# Minibinder substitutions against MutT

The target is the bacterial 8-oxo-dGTP pyrophosphatase MutT, of the NUDIX family.

Target sequence: MGYPVSIKGVLVRAGRVLLLRNDRGEWELPGGRIEAGETPELCLAREIWEETGCAVTVGPILDSWLYLIEQVGREVFVVTYGCHPADDVAPTLSAEHREVGFFAADQVAGLVMPEGYRRSVAHWFADPRRL

Starting binder sequence: MKVKSITIEFYDDVSEEAQERVVKGFKEVLENHKEIDEEFYKEVGKVIFNNENFSFSIKIEKE

Folding the sequences together gives this model.
Amino acid sequence: MGYPVSIKGVLVRAGRVLLLRNDRGEWELPGGRIEAGETPELCLAREIWEETGCAVTVGPILDSWLYLIEQVGREVFVVTYGCHPADDVAPTLSAEHREVGFFAADQVAGLVMPEGYRRSVAHWFADPRRL
Amino acid sequence: MKVKSITIEFYDDVSEEAQERVVKGFKEVLENHKEIDEEFYKEVGKVIFNNENFSFSIKIEKE
């Protein structure tokens, strides 16, 4: 028996991380499940584009952990990656999320969000490979 | 489908001029687009990412 896997990305533009608010009122990283034939990196680039319209280059793995989503009683293995914007084309917001936010590193600590995501954001802001 | 509300929260000490620019951008989207569709979200996205140099969030509620 295995766990479902979710691939999530920390995308920083102009010094701010892009986050999406879920139906539970929590801020989360964009990303999702790997589809047949995808690598984790291709999955992440596709999911970020679908959710936010942003084209990205996928960088290094930041963290991985088993996330227990207590509100729905599910366990998901999460892998987070650092991401870079891939072009300067004006991005578009998709219809999939009702709320999107852009936060500087020092604002993330005050957000309602799972600790693993918060930790991943901090890792990428501190990583010299982000620049 | 119709927009019920658009809520903008600013998380930085954003100048009045910058706040007015963001608000004006969304007002123009609403004036030019009566239905929530793909083109509506494209125009919303342009306003958001033309102002990515400060921290804010946007929430769109539909009727």

All structures and changes in binding described here are computed, not measured.

## 1. How does the binder fare with phenylalanine in place of Tyr41, valine in place of Phe54 and glutamine in place of Lys59?

It ranks far worse than the starting design, which remains the reference, meaning the best so far. Originally, Tyr41 on helix 2 grazes the target's Leu93, the backbone of Phe54 hydrogen-bonds to Arg16, and Lys59 rests against Glu99. The new design cannot be placed reliably, leaving the cause open.

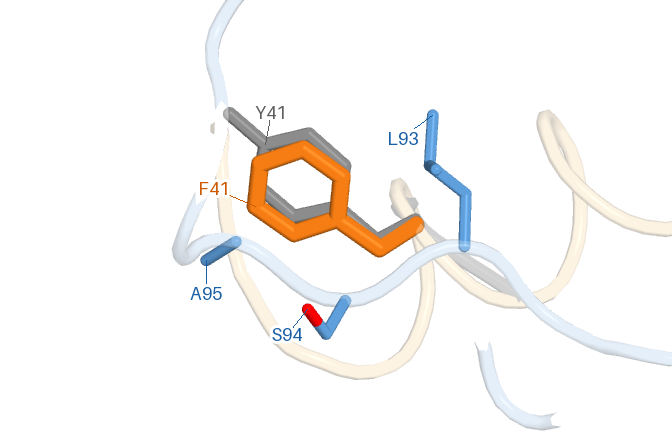
Phenylalanine in place of Tyr41, overlaid on the earlier pose near Leu93, Ser94 and Ala95, with the old side chain gray, the new one orange and target residues blue. Dashes in these pictures mark polar contacts in a single prediction; the text goes by what most predictions agree on, which may be fewer bonds.

## 2. What about arginine in place of Tyr41, valine in place of Phe56 and valine in place of Lys59?

The calculation strongly disfavors them and finds no dependable pose. In the reference, Phe56 on strand 2 meets the target's Phe102 through both backbone bonding and packing. Valine may cover that ring poorly, but any of the substitutions could be responsible.

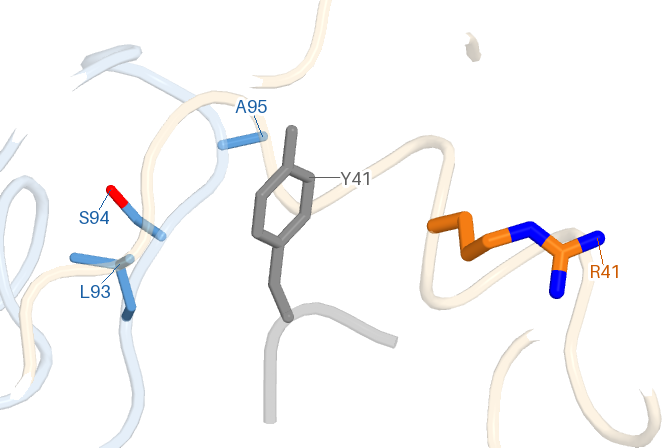
Arginine in place of Tyr41, overlaid on the earlier pose near the target's Leu93, Ser94 and Ala95.

## 3. What happens with phenylalanine in place of Tyr41, serine in place of Phe49 and phenylalanine in place of Ser55?

Predicted binding is much weaker, with no trustworthy pose. Phe49 on helix 2 had covered the target's Pro91 and Phe102, while Ser55, in a loop, hydrogen-bonded to Arg16, Gln107 and nearby backbone. Losing either the ring or the hydroxyl could be costly.

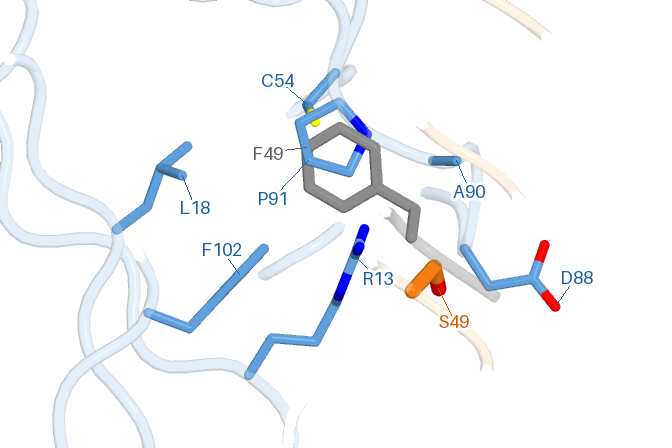
Serine in place of Phe49, with target residues including Arg13, Pro91 and Phe102.

## 4. What comes of glutamate in place of Asn53, tyrosine in place of Phe54 and valine in place of Ile58?

This design ranks better and becomes the reference. Glu53 keeps the loop's backbone bond to the target's Arg16, and Val58 keeps the strand pairing with Val100. Tyr54 lacks its predecessor's backbone bond and only brushes Arg16 and Phe102, so the contacts do not explain the gain.

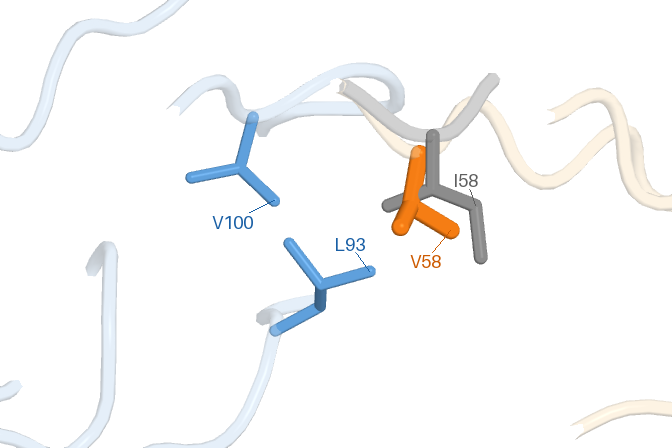
Valine in place of Ile58, beside the target's Leu93 and Val100.

## 5. What does methionine in place of Tyr11 do?

It is predicted to strengthen binding and is carried forward. Tyr11, in a loop, lay against the target's Phe103 and bonded to Gln107 through its backbone. Met11 packs against both, perhaps because a flexible chain fits more easily. The binder's Asp13 gains a hydrogen bond to Gln107, although Asp12 loses its salt bridge to Arg16 and Ser55 its bond to Ala104.

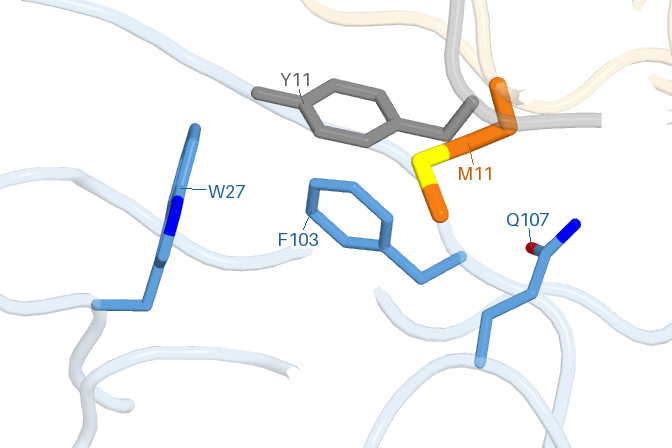
Methionine in place of Tyr11, with the target's Trp27, Phe103 and Gln107.

## 6. How about alanine in place of Gly45, tyrosine in place of Phe49 and aspartate in place of Glu52?

The calculation favors this set, making it the new reference. Gly45 scarcely reached the target's Leu93, whereas Ala45 sits against Thr92. Tyr49 keeps contact with Arg13, trades Pro91 for Asp88 and Ala90, and hydrogen-bonds to Asp88. Asp52 preserves the salt bridge to Arg13.

The binder's Tyr41 also gains a backbone bond to Thr92, Ile48 reaches Ala90, and Ile60 pairs with Arg98. Helix 2 seems better seated, though no single substitution can take the credit.

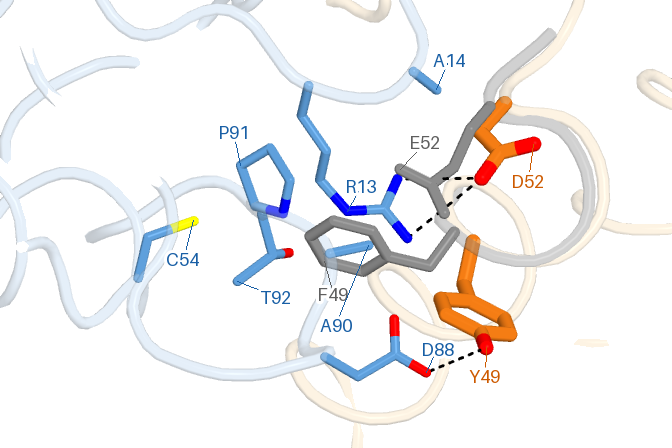
Tyrosine in place of Phe49 and aspartate in place of Glu52, with target residues including Arg13, Ala14, Asp88 and Ala90.

## 7. What follows from phenylalanine in place of Tyr54?

The design is predicted to bind far worse. Either ring only skims the target's Arg16 and Phe102, yet helix 2 loses the Tyr41 bond to Thr92, the Tyr49 bond to Asp88 and the Ile48 contact with Ala90. The hydroxyl may help indirectly, by positioning the helix.

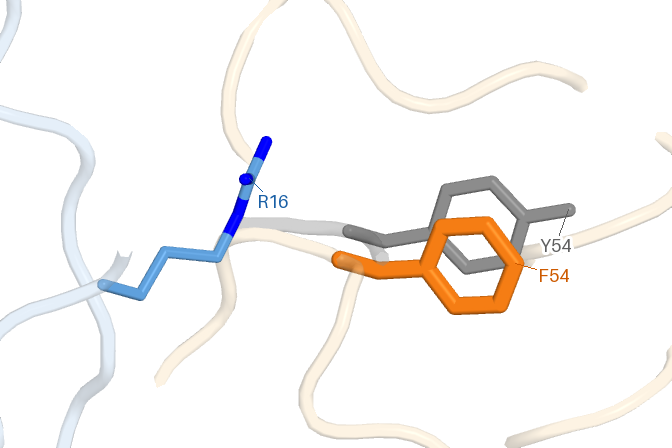
Phenylalanine in place of Tyr54, near the target's Arg16.

## 8. What is the effect of phenylalanine in place of Tyr41, alanine in place of Val44 and valine in place of Ile48?

Together they rank much worse. Phe41 retains the target's Leu93 but loses Thr92 and Ser94, position 44 stays peripheral, and Val48 swaps Ala90 for Leu93 while keeping Phe102. The Tyr49 bond to Asp88 and the Ile60 pairing with Arg98 disappear. Smaller side chains may leave the helix poorly supported.

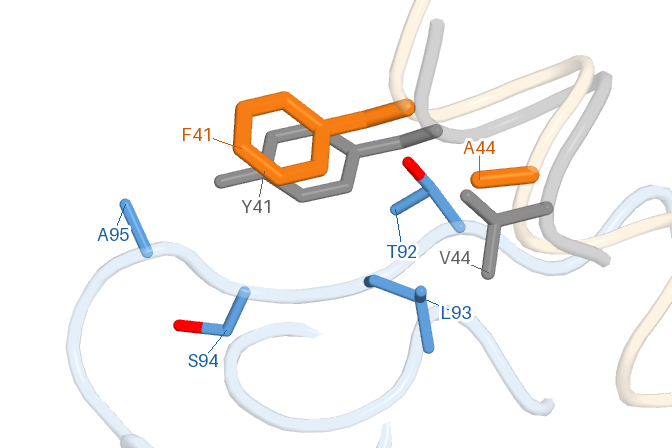
Phenylalanine in place of Tyr41 and alanine in place of Val44, beside target residues Thr92 to Ala95.

## 9. And alanine in place of Tyr41, lysine in place of Tyr49 and proline in place of Ser55?

These are strongly disfavored, and the binder adopts another pose. Ala41 meets the target's Ala90 instead of Thr92 to Ser94. Lys49 hardly reaches Asp88 despite its opposite charge, and Pro55, lacking a hydroxyl, gives up the bonds to Arg16 and Gln107. Several anchors go at once, which probably explains the shift.

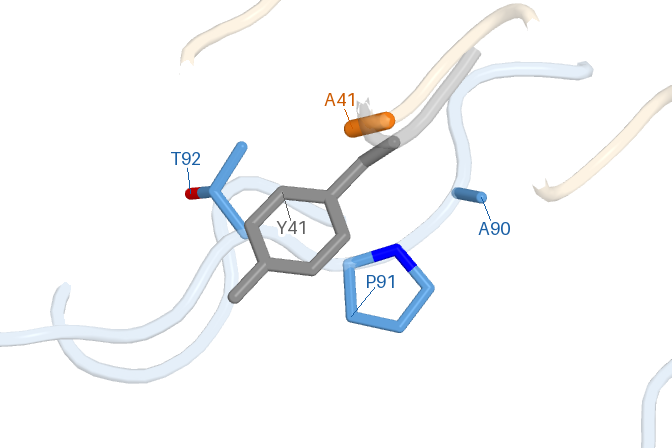
Alanine in place of Tyr41, with the old binder overlaid on the new pose near the target's Ala90, Pro91 and Thr92.

## 10. How does glutamine in place of Met11 compare?

Predicted binding is about the same, so the reference keeps methionine. Gln11 lies against the target's Phe103 and Gln107 just as Met11 does, suggesting that length and flexibility matter more here than polarity.

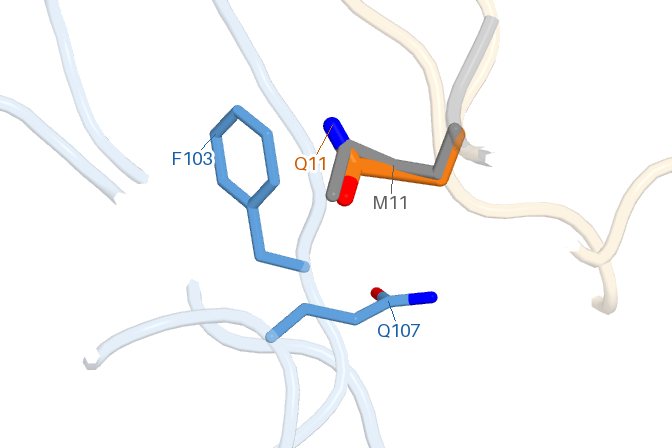
Glutamine in place of Met11, beside the target's Phe103 and Gln107.

## 11. What results from glycine in place of Tyr41?

It is predicted to weaken binding greatly, and no credible pose emerges. Glycine removes the ring that lay against the target's Leu93 and Ser94, and it tends to destabilize helices. This substitution alone shows that position 41 matters, probably for packing, helix stability or both.

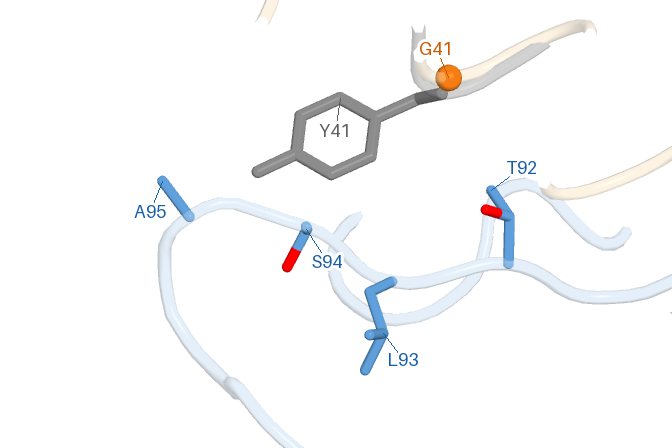
Glycine in place of Tyr41, overlaid on the earlier pose beside target residues Thr92 to Ala95.

## 12. What about asparagine in place of the binder's Asp13?

It ranks far worse. Asp13 hydrogen-bonds from its loop to the target's Gln107, whereas Asn13 makes only glancing contact, and the Tyr49 bond to Asp88 also goes. The side chains are similar in size, so the charged carboxylate may be the better acceptor here.

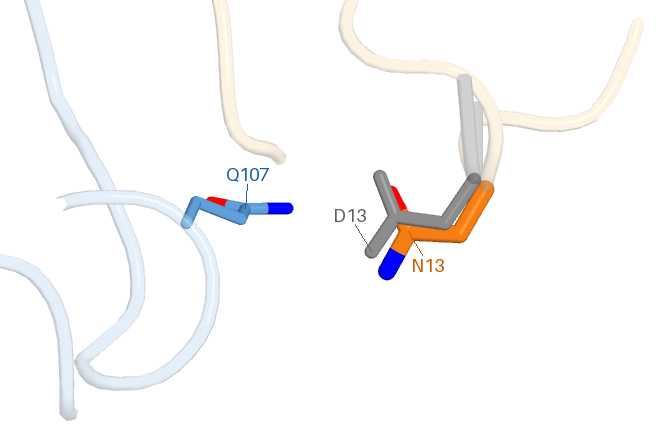
Asparagine in place of Asp13, near the target's Gln107.

## 13. How does the binder do with phenylalanine in place of Tyr41, proline in place of Asp52 and methionine in place of Phe56?

It is predicted to bind much worse. Phe41 touches the target's Thr92 but loses that backbone bond, along with Leu93 and Ser94. Pro52 keeps Ala14 but cannot form the salt bridge to Arg13, while Met56 stays paired with Phe102. The Tyr49 bond to Asp88 breaks too, so lost polar anchors are a plausible cause.

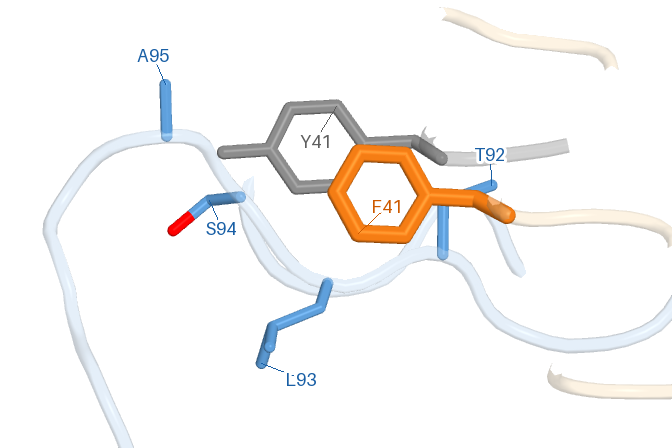
Phenylalanine in place of Tyr41, beside target residues Thr92 to Ala95.

## 14. What does methionine in place of Tyr54 do?

The calculation disfavors it heavily. Met54 is as marginal to the target's Arg16 and Phe102 as tyrosine was, and the binder's Asp13 even gains a salt bridge to Arg16. As with phenylalanine, however, Tyr41 loses its bond to Thr92 and Ile48 leaves Ala90, again suggesting that Tyr54 helps seat the helix.

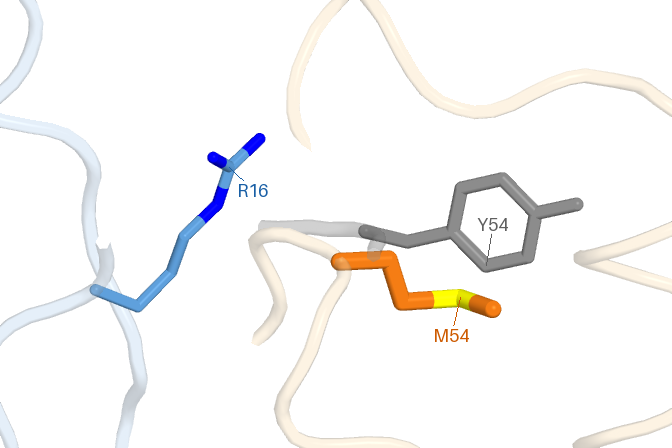
Methionine in place of Tyr54, near the target's Arg16.

## 15. What happens with aspartate in place of Glu9, arginine in place of Asp13 and arginine in place of Lys59?

This design ranks far worse. On strand 1, Asp9 still sits near the target's like-charged Glu99, which Arg59 contacts as lysine did. The binder's new Arg13 exchanges the Gln107 hydrogen bond for a salt bridge to Asp106. That lost bond echoes design 12, though its share of the effect is unknown.

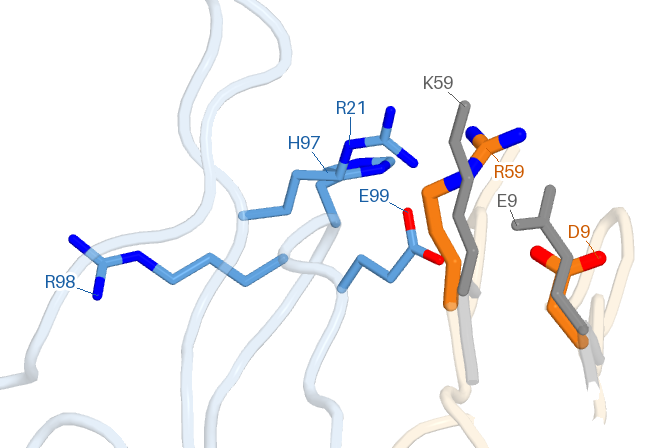
Arginine in place of Lys59 and aspartate in place of Glu9, with the target's Arg21, His97, Arg98 and Glu99.

## 16. What comes of leucine in place of Ala45, leucine in place of Val58 and methionine in place of Lys59?

They are predicted to weaken binding sharply. Leu45 reaches the target's Val100 as well as Thr92, Leu58 stays paired with Val100, and Met59 meets Glu99 without a complementary charge. The Tyr41 bond to Thr92 and the Asp13 bond to Gln107 vanish, despite new contacts elsewhere. The extra bulk may displace the helix.

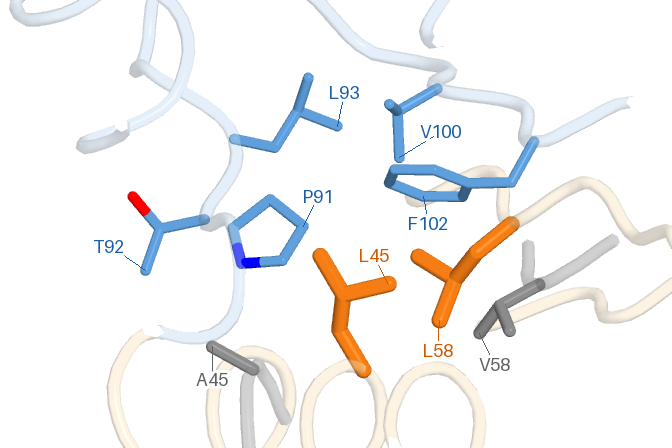
Leucine in place of both Ala45 and Val58, with the old binder overlaid on the new pose near target residues including Thr92, Leu93 and Val100.

## What does this target want from a binder?

Design 6 is the best overall, ranking far better than the start with a confidently predicted interface. It carries Met11, Ala45, Tyr49, Asp52, Glu53, Tyr54 and Val58.

Final binder sequence: MKVKSITIEFMDDVSEEAQERVVKGFKEVLENHKEIDEEFYKEVAKVIYNNDEYSFSVKIEKE

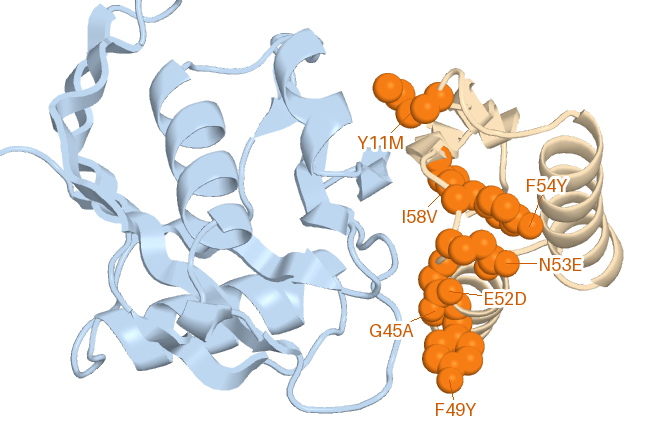
The final complex, with the target pale blue, the binder pale orange and side chains that differ from the start as orange spheres.

The predictions favor a binder strand whose Phe56, Val58 and Ile60 pair with the target's Phe102, Val100 and Arg98. Beside it, helix 2 covers the target loop from Asp88 to Ser94, using tyrosines at 41 and 49, a small alanine at 45 and a hydrophobic isoleucine at 48.

The favored polar anchors are the binder's Asp52 against the target's Arg13, Ser55 against Arg16 and Gln107, and Asp13 against Gln107. Position 11 accepts flexible methionine or glutamine, while position 54 prefers tyrosine despite little direct contact.

The clearest things to avoid are glycine at 41, asparagine at 13, and phenylalanine or methionine at 54, each disfavored alone. Proline at 52 or 55 and leucine at 45 or 58 are also suspect, though they appear only alongside other substitutions.